A phenylalanine in a loop is the most distinctive residue of this site on the target, a chalcone isomerase domain-containing protein. The site also takes in hydrophobic strand residues, a mostly polar loop and a helix carrying several charges.

Target sequence: MNRQRSRLRHCFWLLWLLGCPAFASWQDSLPGAQLIGSGEFRKFGFDVYSARLWSPSRPMVGDQPFALELIYQRSISREDLVQASVKEIKRLAGPSVSAEQLAAWQAQMQESFVDVQAGTRLTGVYLPGQGARFFLGQQLLREVDDLQFAQAFFAIWLDPRTKDPELRAQLLGTVP

Starting minibinder, 63 residues: SMIERDFRRWHAKLLPGQQREFKREIEALKRRLARLGARGMTEQERLDAYFNFFSRAHDRWRK

Folding the sequences together gives this model.
């Protein structure tokens, strides 16, 4: 039995094929996911992030699984991300969310989010009947088994009453 | 061109005292960033500081 450099090269090649976890971790939650749409979020004249919506279901109708991938272009603290999210959830959910429920969701976001900077990639996965999964790049950060939270959170981008209807249309693939 | 119309409308709806406080705070920020720019602050860091200032001000004074 001869241990040559070509065998070591084949082992490295196989490790690359089998052990490429950085490209597959959130995709493992969404087999067959395809790009539905993409857009840019701007605020106060600044580029904030690029957004991409992924789903195995095209067109997206009903309660479908999806991933919302955000590629940030600004440094934003976790605390500011949470505060902005709480504000929008409260606006969209209105009287259907108690103060106690909103406080619990704020705590979940504080545990699920991180500080971001230019190039930071955060992906949220929506799983119907289950909840949300949050990834930093390909690394799972948090599983949130709270379906009502997951629906309220992703409504920030996908509810017809979103503050950015152009981005919503771009994400859903309904723009020319 | 970089100025968002929605921010101008938001600012116009602030109470006069809030508008004066905003002006004081942004002028203080401008002076601080000019000093830091002389000490090597990057353009990315400067833009992030302005973005975060506007974002926090917008959240602080809800319309």
């Amino acid at each position: 039995m001869n241990r040559q450099r070509s065998r070591l090269r084949h082992c490295f090649w196989l490790l690359w094929l089998l052990g490429c976890p950085a490209f597959a971790s959130w995709q493992d939650s969404l087999p067959g996911a395809q790009l539905i749409g993409s857009g840019e979020f701007r605020k106060f004249g600044f580029d904030v992030y690029s957004a991409r919506l992924w789903s195995p279901s095209r067109p997206m109708v009903g309660d479908q699984p999806f991933a919302l991938e955000l590629i940030y272009q600004r440094s934003i603290s976790r605390e500011d991300l949470v505060q902005a999210s709480v504000k929008e959830i409260k606006r969209l959910a209105g009287p259907s969310v108690s103060a106690e429920q909103l406080a619990a969701w704020q705590a979940q976001m504080q545990e699920s989010f991180v500080d971001v900077q230019a190039g930071t990639r955060l992906t949220g996965v929506y799983l119907p009947g289950q909840g949300a999964r949050f990834f930093l790049g390909q690394q799972l950060l948090r599983e949130v088994d709270d379906l009502q939270f997951a629906q309220a959170f992703f409504a920030i981008w996908l509810d017809p009453r979103t503050k950015d209807p152009e981005l919503r249309a771009q994400l859903l693939g309904t723009v020319p | 061109s970089m100025i968002e119309r929605d921010f101008r409308r938001w600012h116009a709806k602030l109470l006069p005292g809030q508008q004066r406080e905003f002006k004081r705070e942004i002028e203080a920020l401008k002076r601080r960033l000019a000093r830091l720019g002389a000490r090597g602050m990057t353009e990315q860091e400067r833009l992030d500081a302005y973005f975060n200032f506007f974002s926090r001000a917008h959240d602080r004074w809800r319309k």

All structures and binding outcomes described here were computed, and none was measured in an experiment.

The starting binder met the target mainly through its third helix. Its L47, Y50, F51 and F54 lay against the hydrophobic patch around target F44 and F46, its D48 and N52 hydrogen-bonded to target S75, and its R56 and D59 formed salt bridges with target D80 and K87, respectively. Each mutant was made from the current lead, meaning the best design up to that point, and compared with it.

H to E at position 58 was predicted to leave binding about the same, so the starting design remained the current lead. The histidine had touched target F44 and hydrogen-bonded to K87. Glutamate kept the F44 contact and formed a salt bridge with target K43 instead, apparently an even trade of polar partners.

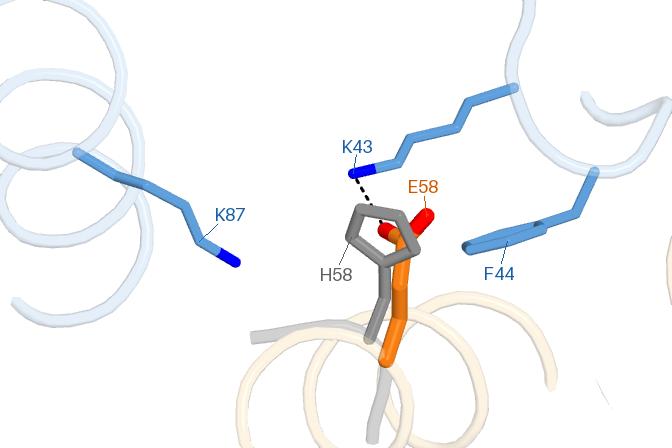
H to E at position 58, with the old side chain in gray, the new one in orange and target K43, F44 and K87 in blue. Each close-up shows one of several predicted models, with close polar atoms joined by dashes; some don't hold up in repeat predictions, and the text doesn't count them.

D to L at position 59, together with R to G at position 62, was predicted to strengthen binding. Leucine gave up the salt bridge to target K87 and settled against Q83, A84 and K87 on the target helix, where a methyl group and side-chain carbons offer nonpolar surface. Binder position 62, in a loop, only grazed K87 before and after. Neither edit was tested alone, and both were carried forward.

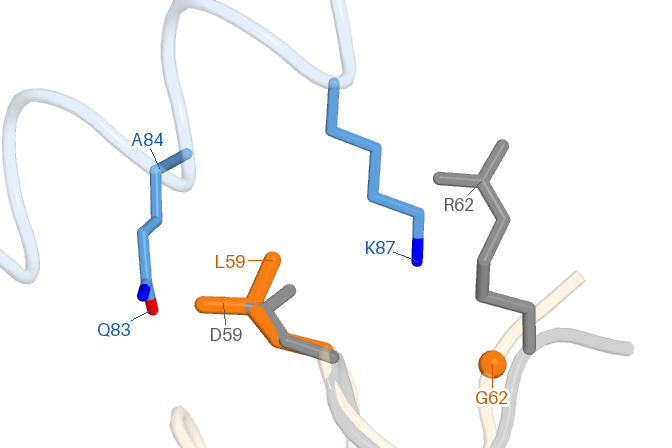
D to L at position 59 and R to G at position 62, beside target Q83, A84 and K87.

F to T at position 51 was predicted to destabilize the complex severely. The phenylalanine had nestled among target F44, F46, V48, R74 and I76, and with threonine the binder could no longer be placed reliably. A small, polar side chain probably could not fill that largely hydrophobic space.

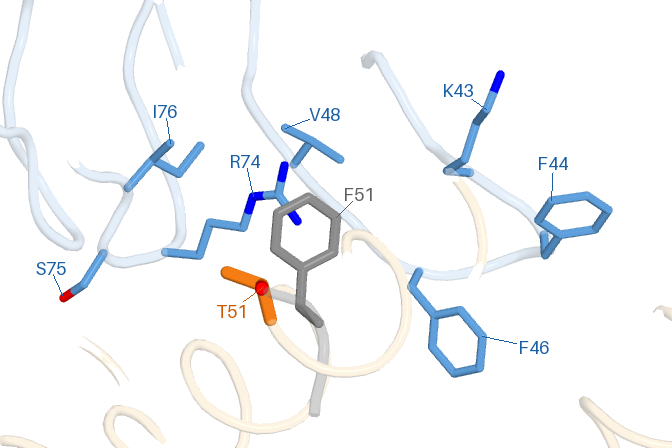
F to T at position 51, among target F44, F46, V48, R74 and I76.

S to L at position 55 was predicted to be helpful, and this mutant became the current lead. Serine had hardly reached target F44, whereas leucine rested against it, plausibly burying more of the ring. Other contacts shifted too: binder I3 moved from target F44 to G45, binder F7 left F44, and binder L59 took over from R56 in packing against target D80.

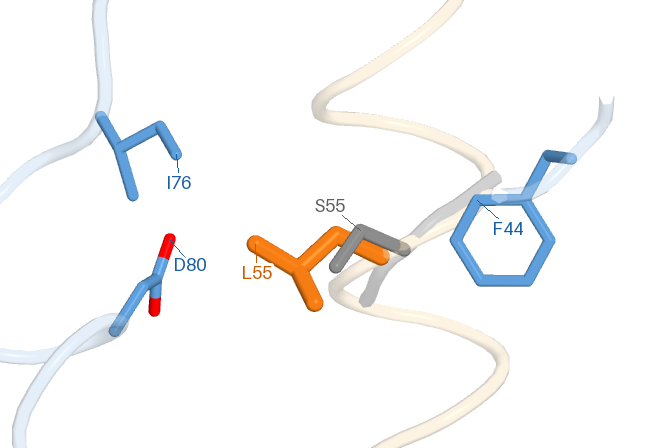
S to L at position 55, with target F44, I76 and D80.

The mutant with N to K at position 52 was expected to be a weaker binder and was dropped. Asparagine had hydrogen-bonded to the backbone of target S75, while lysine found no lasting partner. Binder D48 also lost its hydrogen bonds to S75 and its packing against target R74, suggesting that the short amide helped hold a local polar network together.

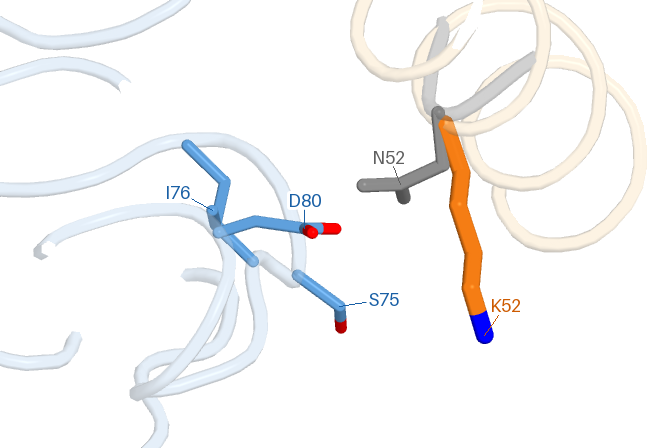
N to K at position 52, near target S75, I76 and D80.

D to T at position 6, in the first helix, was predicted to stabilize the complex and was kept. Both residues touched target F44, but the hydrogen bond moved from the backbone of target G45 to that of F44. Binder M2 gained contact with target G45 and F46 as binder I3 left G45. An uncharged hydroxyl and a methyl group may suit this aromatic neighborhood better than a carboxylate.

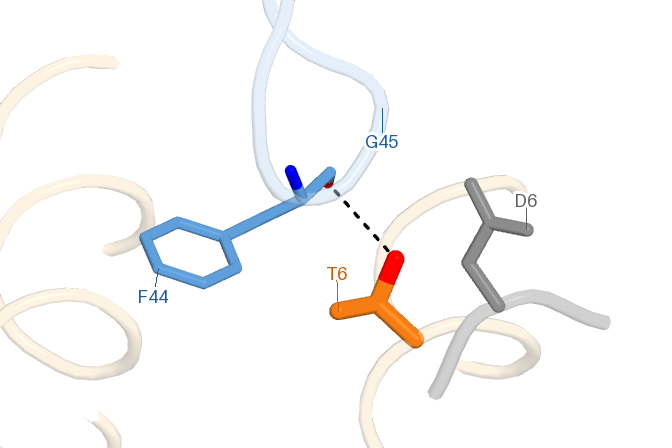
D to T at position 6, with target F44 and G45 and the old binder superimposed on the new pose.

Combining D to P at position 48 with F to T at position 54 was predicted to be very damaging. Proline lost the aspartate's salt bridge to target R74 and its hydrogen bonds to S75, and threonine reached target F44 but no longer F46. Binder Q44 also let go of the backbone of target Q73. Proline can distort a helix as well, though the harm could not be divided between the edits.

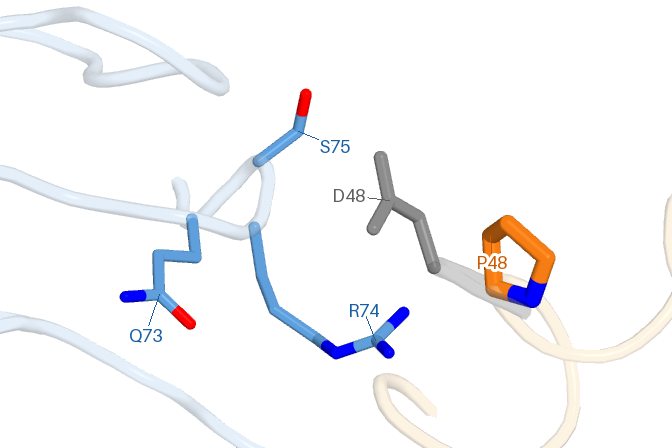
D to P at position 48, beside target Q73, R74 and S75.

F to W at position 54 with L to P at position 55 was predicted to weaken binding greatly. Both original residues had contacted target F44, with the phenylalanine also reaching F46, and the mutant had no dependable bound arrangement. Proline lacks the amide hydrogen needed in mid-helix, making it a likely culprit, but tryptophan was never tried there alone.

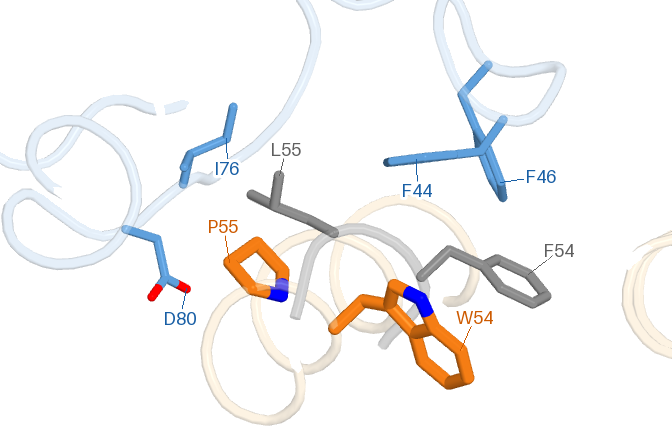
F to W at position 54 and L to P at position 55, overlaid on the earlier design's pose with target F44, F46, I76 and D80.

G to A at position 62 was predicted to be harmless, with no gain, so glycine stayed. In the current lead this loop residue hydrogen-bonded to target K87 through its backbone, and alanine did the same. A bond made by the main chain presumably had little use for an added methyl group.

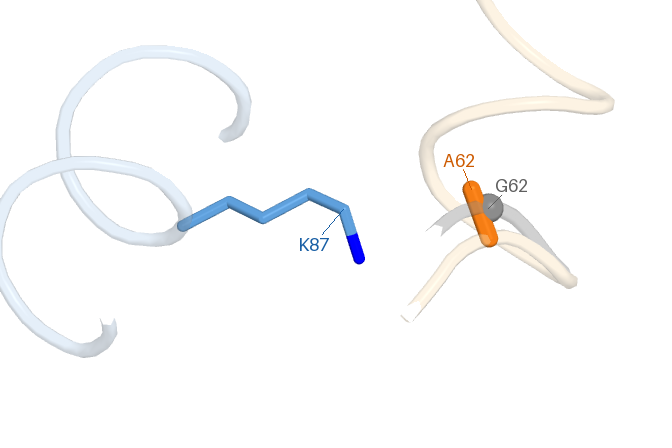
G to A at position 62, next to target K87.

With F to E at position 51 and F to I at position 54, the mutant was expected to be a far weaker binder. The binder's rings had both covered target F44 and F46, and without them no convincing complex emerged. Burying a charge in this patch is probably costly, although the change to isoleucine may have contributed too.

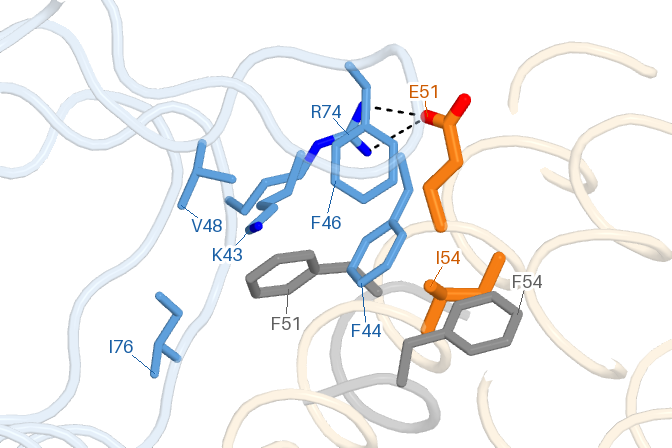
F to E at position 51 and F to I at position 54, with target F44, F46, V48, R74 and I76.

F to Y at position 51 was predicted to be tolerated, leaving the current lead in place. Tyrosine preserved the contacts with target F44, F46, V48, R74 and I76, and its hydroxyl added no hydrogen bond to the target. Set beside the threonine result, this suggested that a large aromatic ring was the important feature.

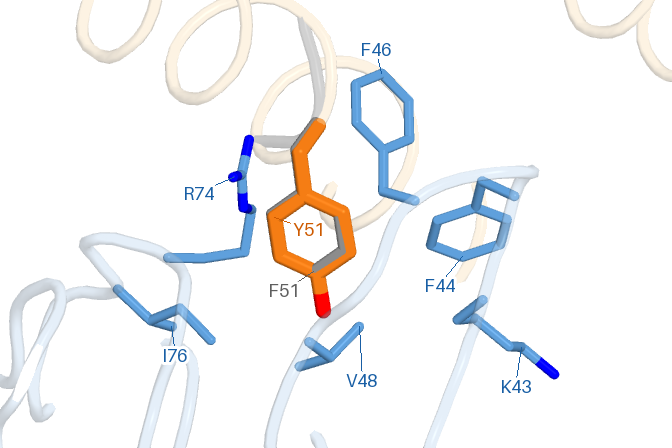
F to Y at position 51, among target F44, F46, V48, R74 and I76.

L to Y at position 59 was predicted to be very harmful. Tyrosine still lay against target D80, Q83 and A84, and even added hydrogen bonds to the backbone of D80 and A84. However, binder G62 and K63 lost their backbone hydrogen bonds to target K87 and K163. Accommodating the tyrosine may have displaced the binder's tail, though the contacts did not fully explain so large a drop.

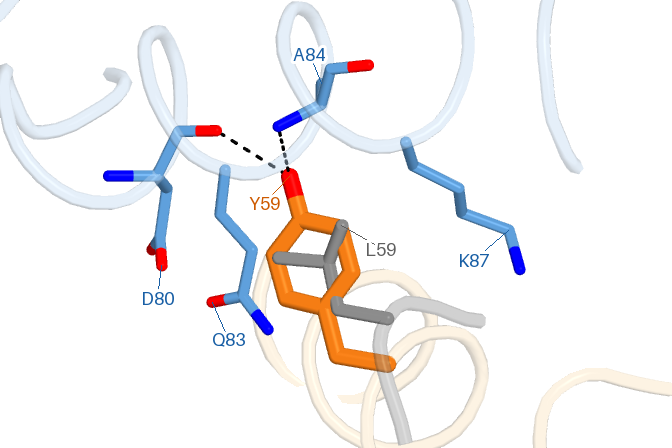
L to Y at position 59, with target D80, Q83, A84 and K87.

F to V at position 54 was predicted to weaken binding. Valine kept contact with target F44 but fell short of F46. In the binder's first helix, T6 lost its hold on target F44 and M2 left target G45, so the larger ring may have both covered the patch and helped position that helix.

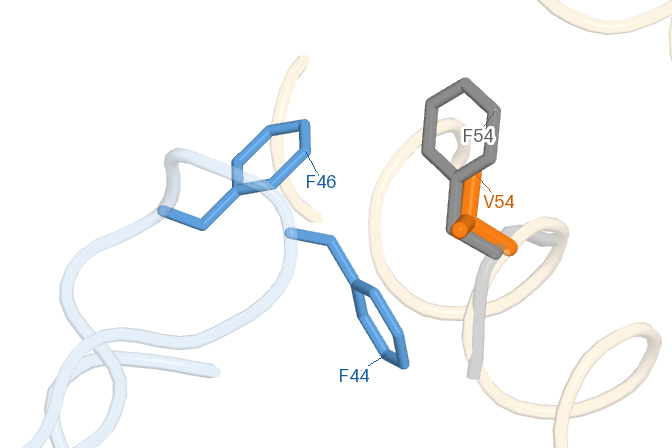
F to V at position 54, beside target F44 and F46.

An edit of L to T at position 59 was predicted to destabilize the complex. Leucine had spanned target D80, Q83 and A84, while threonine reached only Q83. The shorter, more polar side chain probably covered too little of the helix, and a new contact between binder H58 and target K43 did not make up for it.

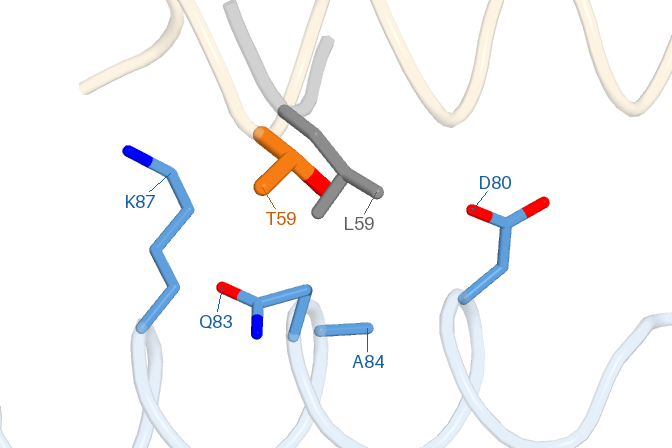
L to T at position 59, with target D80, Q83, A84 and K87.

L to Y at position 55 plus G to W at position 62 was predicted to make little difference, and neither was kept. Tyrosine extended beyond target F44 to I76, D80 and A84, while tryptophan simply retained the backbone bond to target K87. Binder F54 lost contact with target F46, so gains and losses may have cancelled.

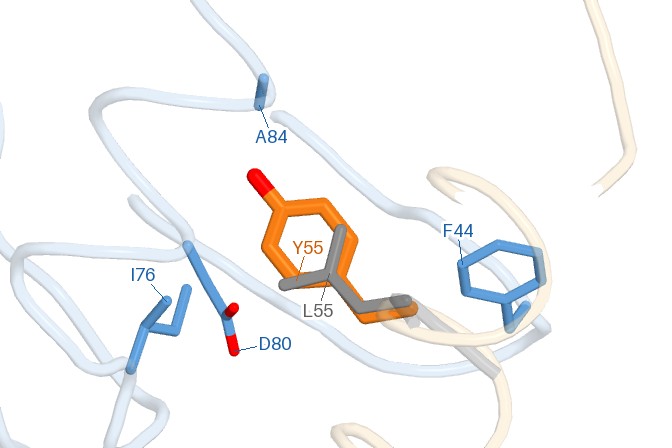
L to Y at position 55, with target F44, I76, D80 and A84.

Pairing F to Y at position 51 with L to F at position 59 was predicted to be neutral, and the current lead stood. Each new ring kept its predecessor's partners, which for binder position 59 were target D80, Q83 and A84. Since phenylalanine fitted there, the earlier trouble with tyrosine at 59 more likely came from the hydroxyl than from the ring.

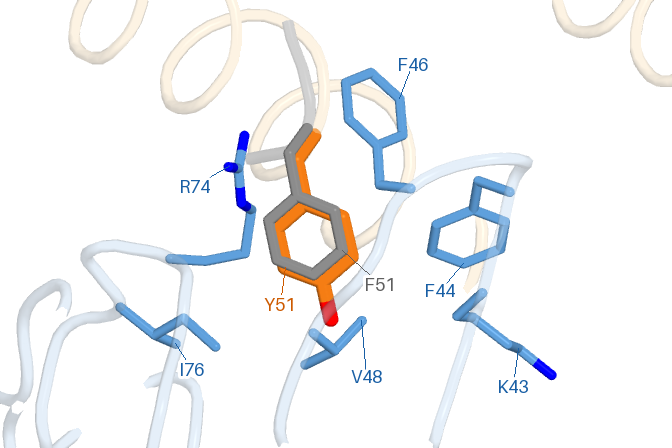
F to Y at position 51, with target F44, F46, V48, R74 and I76.

R to L at position 56 with L to F at position 59 was predicted to be tolerated, without a benefit to carry forward. Phenylalanine again matched leucine's contacts on the target helix. Binder L56 lost the salt bridge to target D80 and made no persistent contact in its place, which hinted that this ion pair contributed little.

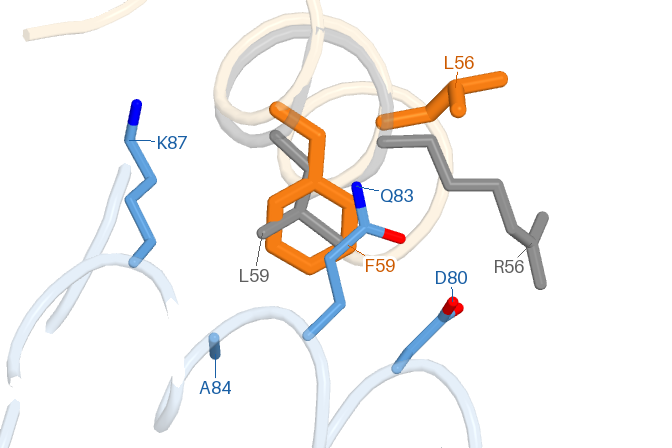
R to L at position 56 and L to F at position 59, near target D80, Q83, A84 and K87.

W to E at position 10 together with H to W at position 58 was predicted to be advantageous, and both edits were kept. In the binder's first helix, W10 had only brushed target F44, whereas E10 packed against it. Binder H58 had touched target F44 and K87; W58 also reached K43, A84 and E88 and bonded to K87 through its backbone. The broad indole plausibly bridged the target's loop and helix, but neither edit was isolated, so the credit belongs to the pair.

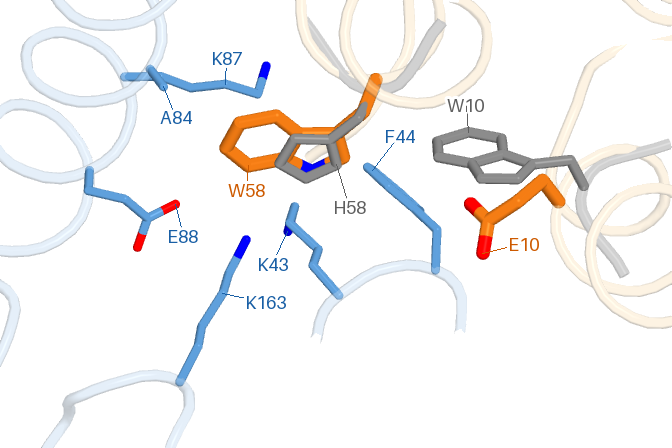
W to E at position 10 and H to W at position 58, with target K43, F44, A84, K87 and E88.

That mutant was the best design overall, with a confidently modelled interface, and was expected to be a far stronger binder than the start. Its new residues were T6, E10, L55, W58, L59 and G62.

Final sequence: SMIERTFRREHAKLLPGQQREFKREIEALKRRLARLGARGMTEQERLDAYFNFFLRAWLRWGK

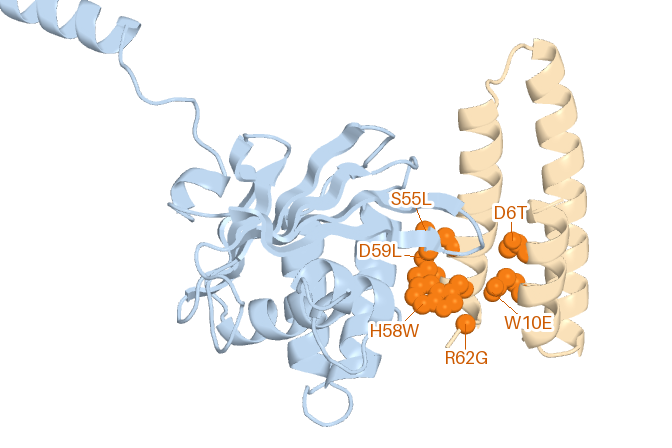
The whole final complex, with the target in pale blue, the binder in pale orange and side chains that differ from the start as orange spheres.

For this target, the predictions favor a binder that surrounds target F44 and F46 with large hydrophobic side chains from an unbroken helix. On the binder, that means phenylalanine or tyrosine at position 51, phenylalanine at 54 and something leucine-sized or larger at 55, supported by threonine at 6 in the first helix. Toward the target helix, they favor leucine or phenylalanine at binder position 59, and tryptophan at 58 when paired with glutamate at 10. At the polar edge they favor keeping binder D48 and N52 against target R74 and S75, while binder positions 56 and 62 appear more permissive.

The predictions argue against small or charged residues at binder position 51, smaller branched ones at 54, lysine at 52, and threonine or tyrosine at 59. Proline in the third helix also looks best avoided, although it was only tried alongside other edits.